The target was a glutaredoxin family protein from Phycisphaerae, possibly a single domain of it. Its site comprised a β-strand, a neighbouring helix and strand, and nearby loops.

Target sequence: MHRITILTKPNCPACDAACKVVDLVLSRHMIALIERIDITTDADLLAKYQNDVPVVLVDGQEKFRGTVDPEKLARCFFDEFGERLVAFN

Starting design, an 88-residue minibinder: QSRFELVLDIVLKQLGSGNVYLLIIWLDGDNASFVFVKDGQVYKGSVNLDEDDRKVDYKKLSRRISREEAERRHRKLVEALEEYIKEQ

Predicted structure:
């Protein structure tokens, strides 16, 4: 299971920082489906998360709020291959 | 059809002739970026889904990966996409 949802809003430096951490970790693992969602485009998401972004869901389950721990995120993907990913240039 | 499926279809149709393996899809509104492997060479590409021709733009990365490993990772991406579709 390797689907990442990043709930964000505009003009949010913490949201941008979370996306950079996700990008770095998942580029090393070389397998992911990622979607960044602007919660202001969806009334239900805005009502639920407006004071909580950034929020990172892994396979639909909230795993991070506010900041993303790169080692904890990597452990969600430390799966059947058990391989270290190689950094992109 | 989901936007993930659309990106997979675009990449395989424009770049694939049997040995292209898509490993990462990143959606941000109408902008999609992705990582694929062709003939062992890793590439990073992008496409804007709102454009008429949806032309893929891509460049080489300084990285190679075996066909077997690229294929294994591609299968896991397809499995993740299939599970996403079941949630619809």
């Amino acid at each position: 299971m390797h689907r990442i949802t990043i709930l964000t809003k505009p003009n949010c430096p913490a949201c941008d920082a979370a996306c950079k951490v996700v990008d770095l970790v998942l580029s090393r693992h070389m397998i992911a489906l990622i979607e960044r969602i602007d919660i202001t485009t969806d009334a239900d998401l805005l009502a639920k998360y407006q004071n909580d972004v950034p929020v990172v869901l892994v396979d639909g389950q909230e795993k991070f709020r506010g900041t993303v721990d790169p080692e904890k995120l990597a452990r969600c993907f430390f799966d059947e291959f058990g391989e270290r990913l190689v950094a992109f240039n | 059809q989901s936007r993930f499926e659309l990106v997979l279809d675009i990449v395989l149709k424009q770049l694939g002739s049997g040995n292209v393996y898509l490993l990462i899809i990143w959606l941000d509104g109408d902008n999609a970026s992705f990582v694929f492997v062709k003939d062992g060479q890793v590439y990073k590409g992008s496409v804007n889904l709102d454009e008429d021709d949806r032309k893929v733009d891509y460049k080489k990365l300084s990285r190679r990966i075996s066909r077997e490993e690229a294929e294994r990772r591609h299968r896991k991406l397809v499995e993740a996409l299939e599970e996403y579709i079941k949630e619809q």

Every structure and binding outcome here came from prediction, not measurement. At the start, the binder's first strand paired with the target through backbone hydrogen bonds to target A32, I34 and R36. Its second helix lay across target I31 and L33 and reached the target's N-terminus. Each trial applied edits to the running best and was compared with it.

Trial 1 made the edit L27A in the binder's first strand, where the leucine rested against target E35 and formed backbone hydrogen bonds with target I34 and R36. Predicted binding was greatly reduced. No reliable complex was modelled. Alanine can form the same backbone bonds, so the missing side chain was the likely cause.

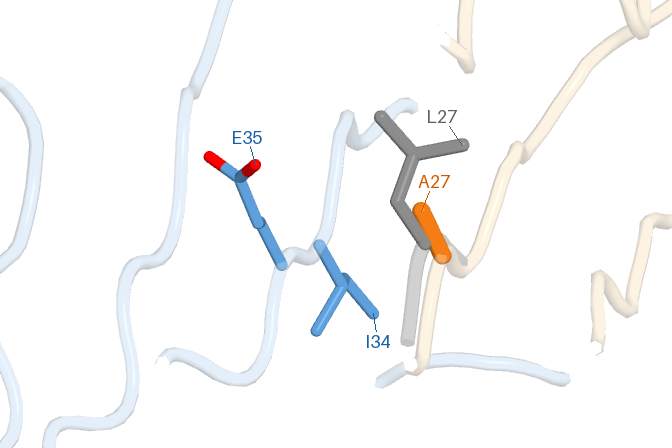
L27A beside target I34 and E35, with the old side chain in gray, the new one in orange and target residues in blue. Only one of the repeated predictions is pictured each time, with dashes for its possible hydrogen bonds; only those that persist from model to model count as bonds in the text.

Trial 2 tested W26Y+E83R+E87D. Binder W26, on the first strand, lay among target I6, C19, V22, D23 and I34. On the binder's second helix, E83 touched target M1 and E87 formed a salt bridge with target R3. Computed binding went down. The tyrosine retained only target I34 and the aspartate lost the bridge, although the arginine hydrogen-bonded to the backbone of target M1. The smaller ring and shorter acid may both have lacked reach.

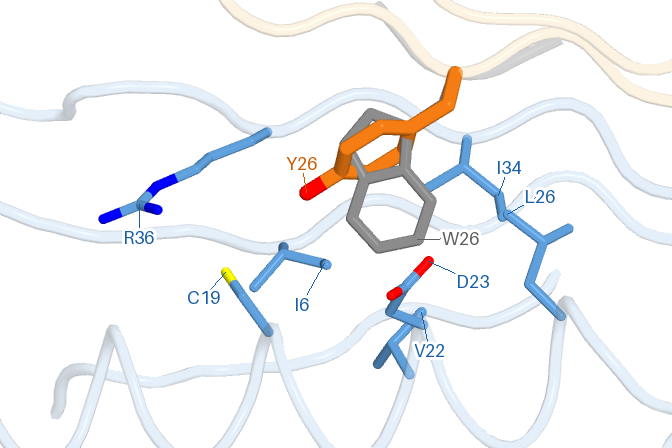
W26Y with target I6, C19, V22, D23 and I34.

In trial 3, A80L replaced a second-helix alanine that only grazed target H2 and L33. The modelled interface improved, and the edit was carried forward. The leucine packed against target H2, A32 and L33, probably filling space that a methyl group had left open. Elsewhere, binder R3 gained a salt bridge to target E35, while binder K76 lost one to target E80.

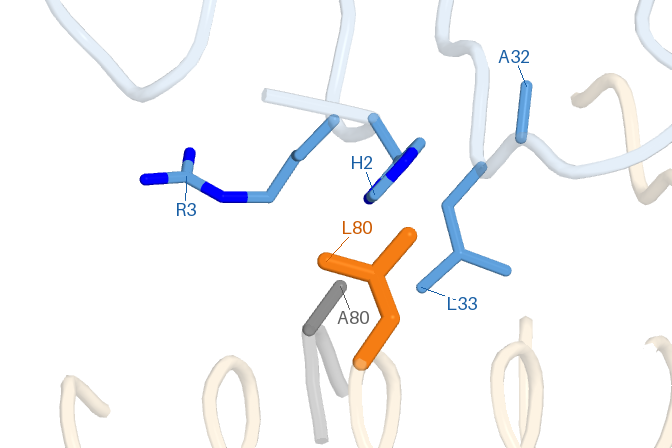
A80L with target H2, R3, A32 and L33.

Trial 4 introduced R73M on the same helix, where the arginine touched target I31 and hydrogen-bonded to the backbone of target H29. Predicted binding was essentially unchanged, and the edit was not kept. Methionine lay against target M30 and I31, so nonpolar contact may have offset the lost hydrogen bond.

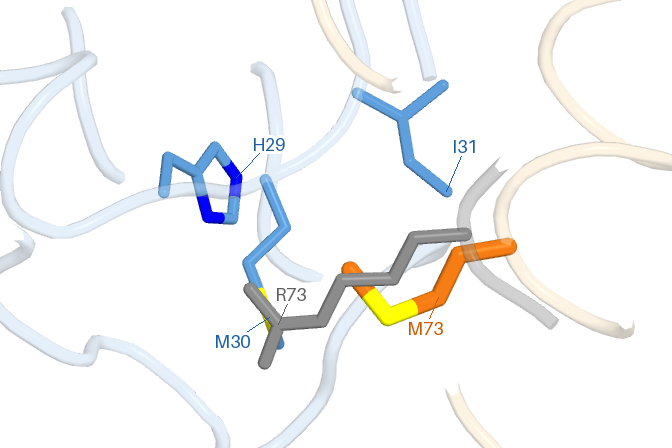
R73M with target H29, M30 and I31.

Trial 5 combined R63F+K76L+E87D. Binder R63, in a loop, hydrogen-bonded to the backbone of target S27, binder K76 touched target I31, and binder E87 paired with target R3. The result was a predicted loss. The phenylalanine met target H29 and the leucine met target M1 and I31, but the aspartate hardly reached target R3. The lost polar interactions perhaps outweighed the added packing.

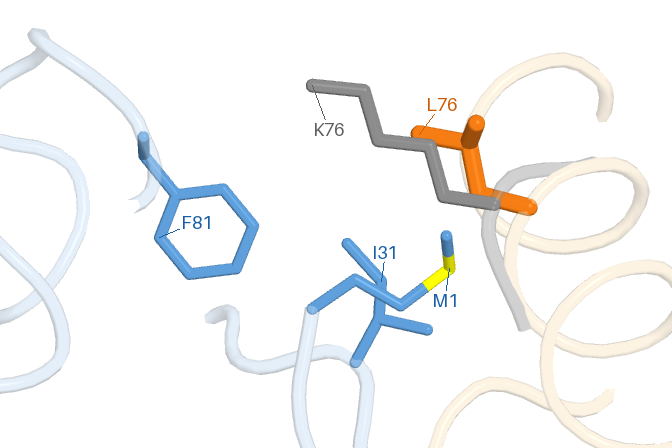
K76L with target M1, I31 and F81.

Trial 6, K76S+L77M, changed adjacent second-helix residues. Both touched target I31, and the leucine also touched target L33. The modelled interface deteriorated sharply. Serine merely brushed target I31, and methionine held only target L33. Uncovering the isoleucine was a plausible cause, though the two edits' shares could not be separated.

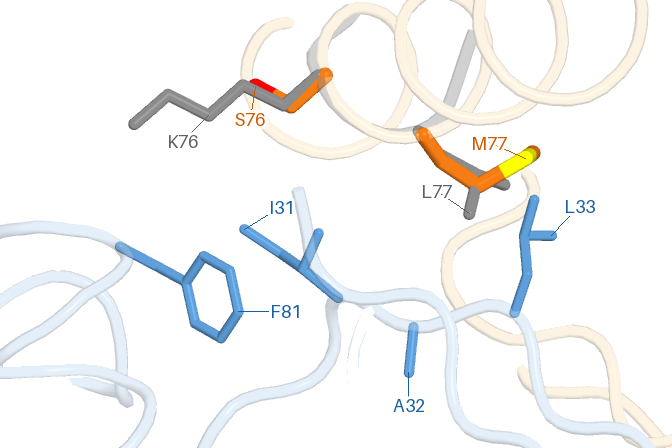
K76S+L77M with target I31, A32, L33 and F81.

Trial 7 applied I24P+L27M+K44F to the binder's sheet. Binder I24 contacted target L26 and M30, binder L27 paired with the target strand, and binder K44, on the third strand, formed a salt bridge with target D23. Computed binding fell steeply, leaving no dependable pose. Proline lacks a backbone NH and may have distorted the pairing strand, but the other edits could also have contributed.

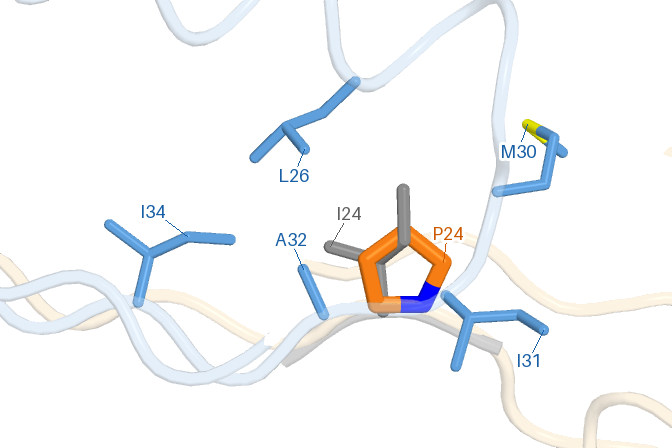
I24P laid onto the earlier design's pose, with target L26, M30, I31, A32 and I34.

Trial 8 examined F4M+L77Q+E87D. Binder F4, on the first helix, covered target L33 and I34, binder L77 covered target I31 and L33, and binder E87 paired with target R3. A large predicted loss followed, and the binder could not be placed with confidence. A polar amide on the nonpolar patch was one possible reason, alongside the missing ring and shortened acid.

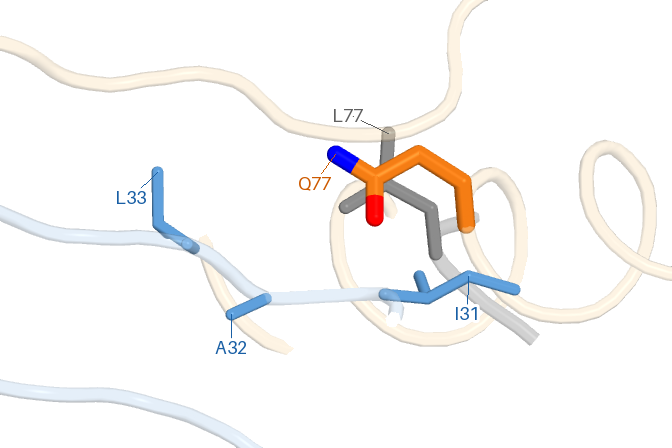
L77Q with target I31, A32 and L33.

Trial 9 repeated L27A, now in the presence of A80L, again removing the leucine beside target E35. Predicted binding was greatly reduced. This time a complex was modelled, in which alanine kept the backbone bonds to target I34 and R36 but lost the contact with target E35. Strand pairing alone therefore seemed insufficient at this position.

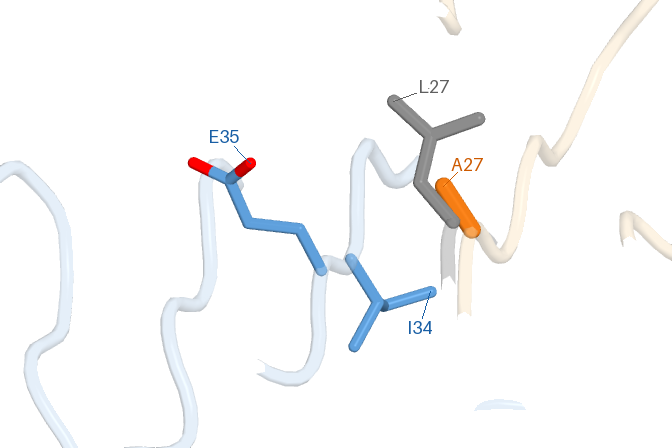
L27A with target I34 and E35.

In trial 10, L27F+K76R+L77E altered that same strand leucine and the two helix residues lying over target I31. Computed binding dropped far below that of the running best. With no trustworthy pose, contacts could not explain the result. Burying a carboxylate against target I31 and L33 would be costly, and the bulkier ring might also have fitted poorly.

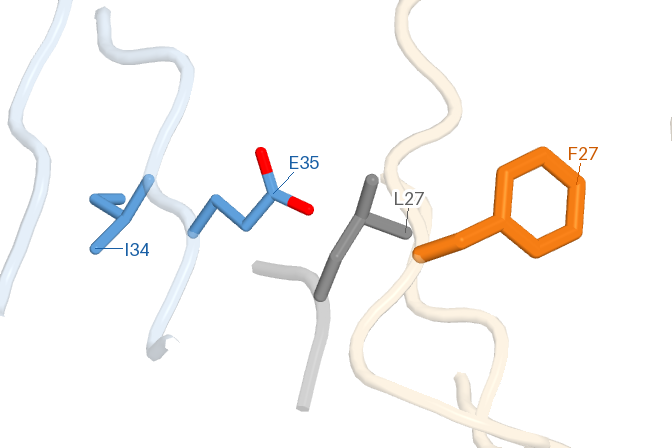
L27F laid onto the earlier design's pose, with target I34 and E35.

Trial 11 tested L80S+L81F on the second helix. Binder L80 contacted target H2, A32 and L33, and binder L81 also touched target L33. The predicted loss was large, and no convincing complex emerged. Serine presumably gave up the packing gained in trial 3, while phenylalanine may have crowded its surroundings.

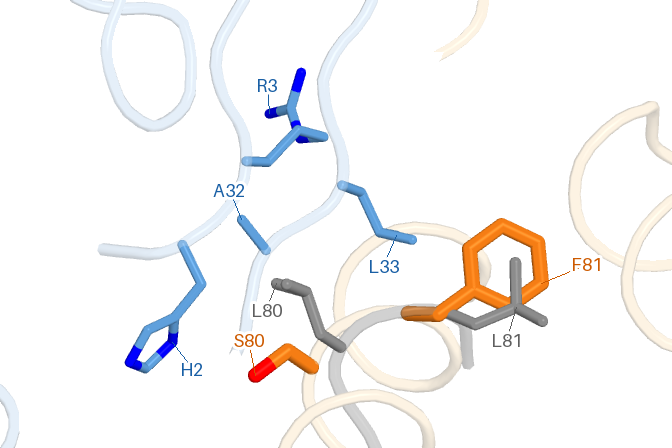
L80S+L81F laid onto the earlier design's pose, with target H2, R3, A32 and L33.

Trial 12 made the edits I24R+K76L. The strand isoleucine had touched target L26 and M30, and the helix lysine target I31. Computed binding went up, and both edits entered the running best. The arginine hydrogen-bonded to the backbones of target L26 and M30 and lay against target L26 and I34, while the leucine touched target M1 and I31. Arginine probably suited this spot because its stem can pack while its tip binds carbonyl oxygens. Neither edit was tested alone, however, and K76L had also been part of the predicted loss in trial 5.

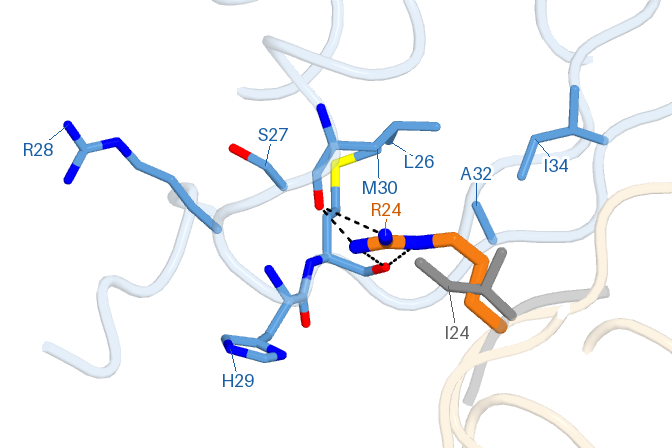
I24R with target L26, H29, M30, A32 and I34.

Trial 13 introduced K44R at a lysine that by then made only marginal contact with target D23. Predicted binding stayed about level, and the running best was retained. The arginine formed a salt bridge with that aspartate, but such pairs often add little when water competes for both charges, as may have happened here.

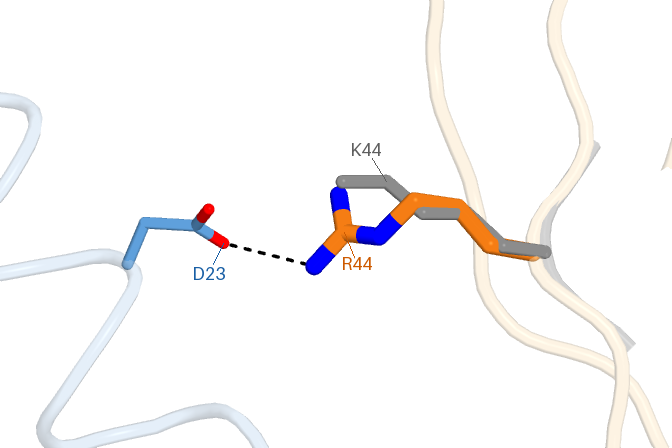
K44R with target D23.

In trial 14, R73W replaced an arginine that now lay against target I31, V86 and F88. The modelled interface deteriorated. Tryptophan contacted target I31 and L85, while binder L76 lost its contact with target I31. Since methionine had been tolerated here, the rigid, bulky ring was a likelier cause than the lost charge.

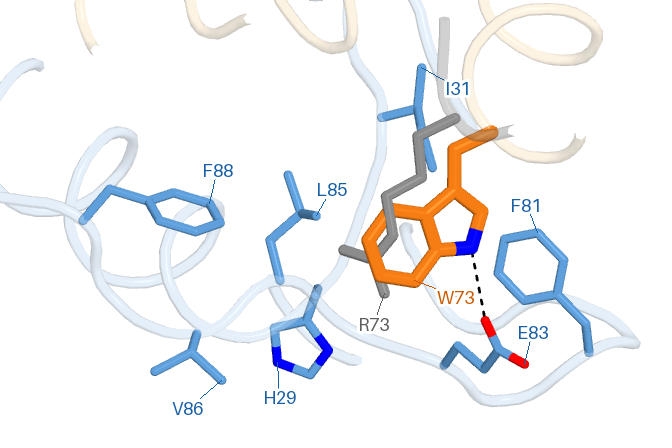
R73W with target I31, L85, V86 and F88.

Trial 15 combined F4Y+K44R+I65Y. Binder F4 covered target L33 and I34, binder K44 scarcely reached target D23, and binder I65, in a loop, had no persistent target contact. Predicted binding was improved, and all three edits were carried forward. Binder Y4 kept the ring's packing and added a hydrogen bond to the backbone of target I34. Binder R44 paired with target D23, binder Y65 skimmed target H29, and binder R73 gained a salt bridge to target E80. K44R alone had been neutral, which made the new hydrogen bond a plausible contributor, though it was not isolated.

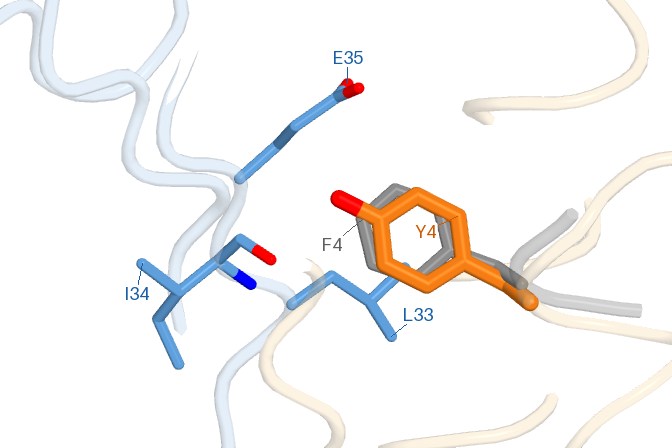
F4Y with target L33, I34 and E35.

Trial 16 applied R24I+R73K+L76I. Binder R24 hydrogen-bonded to the backbones of target L26 and M30, binder R73 touched target I31 and paired with target E80, and binder L76 contacted target M1 and E80. Computed binding went down. Binder I24 rested against target L26, H29 and M30 without those hydrogen bonds, and binder K73 and I76 touched only target I31. Losing the bonds and the salt bridge probably contributed.

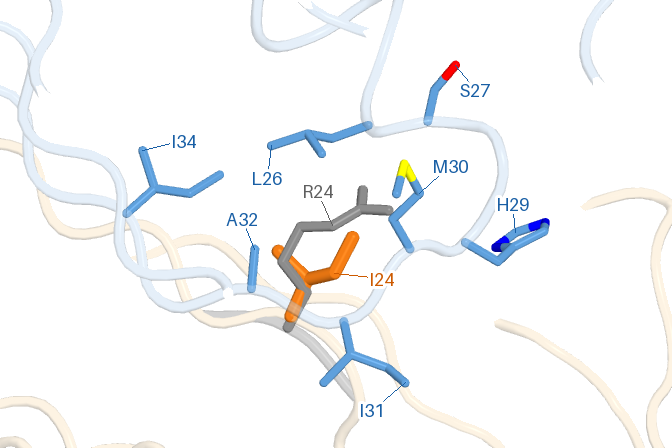
R24I with target L26, H29, M30, A32 and I34.

The best design overall came from trial 15 and carried F4Y+I24R+K44R+I65Y+K76L+A80L. It showed a large predicted gain over the start, with a confidently modelled interface.

Final sequence: QSRYELVLDIVLKQLGSGNVYLLRIWLDGDNASFVFVKDGQVYRGSVNLDEDDRKVDYKKLSRRYSREEAERRHRLLVELLEEYIKEQ

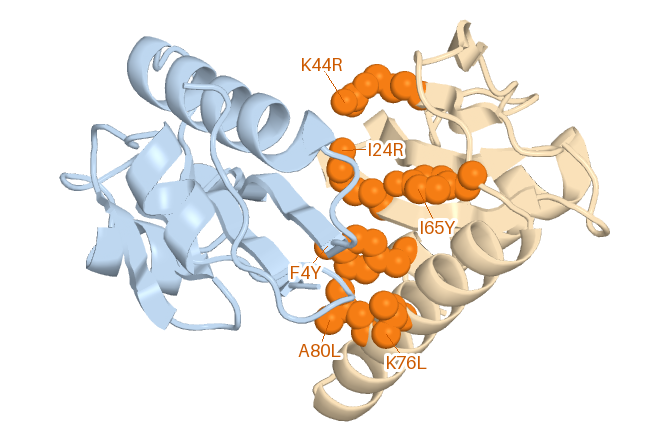
The final complex, with the target in pale blue, the binder in pale orange and side chains that differ from the start as orange spheres.

Taken together, the predictions favored a binder strand paired through I25 and L27 with target A32, I34 and R36, and supported by substantial side chains. Along that strand they favored tryptophan at position 26 against the target helix, leucine at 27 beside target E35, and arginine at 24 reaching the target backbone. On the binder's second helix, leucines at 76, 77, 80 and 81 covered the surface around target M1, I31 and L33, with A80L the only single edit to give a predicted gain. Tyrosine at binder position 4, a flexible side chain at 73 and a glutamate at 87 long enough to reach target R3 completed the preferred pattern, while a salt bridge to target D23 added little alone. The predictions disfavored alanine at binder position 27 and tryptophan at 73. On the weaker evidence of combined edits, they also disfavored proline in the pairing strand, a smaller ring at binder position 26, polar residues at 77 or 80, and aspartate at 87.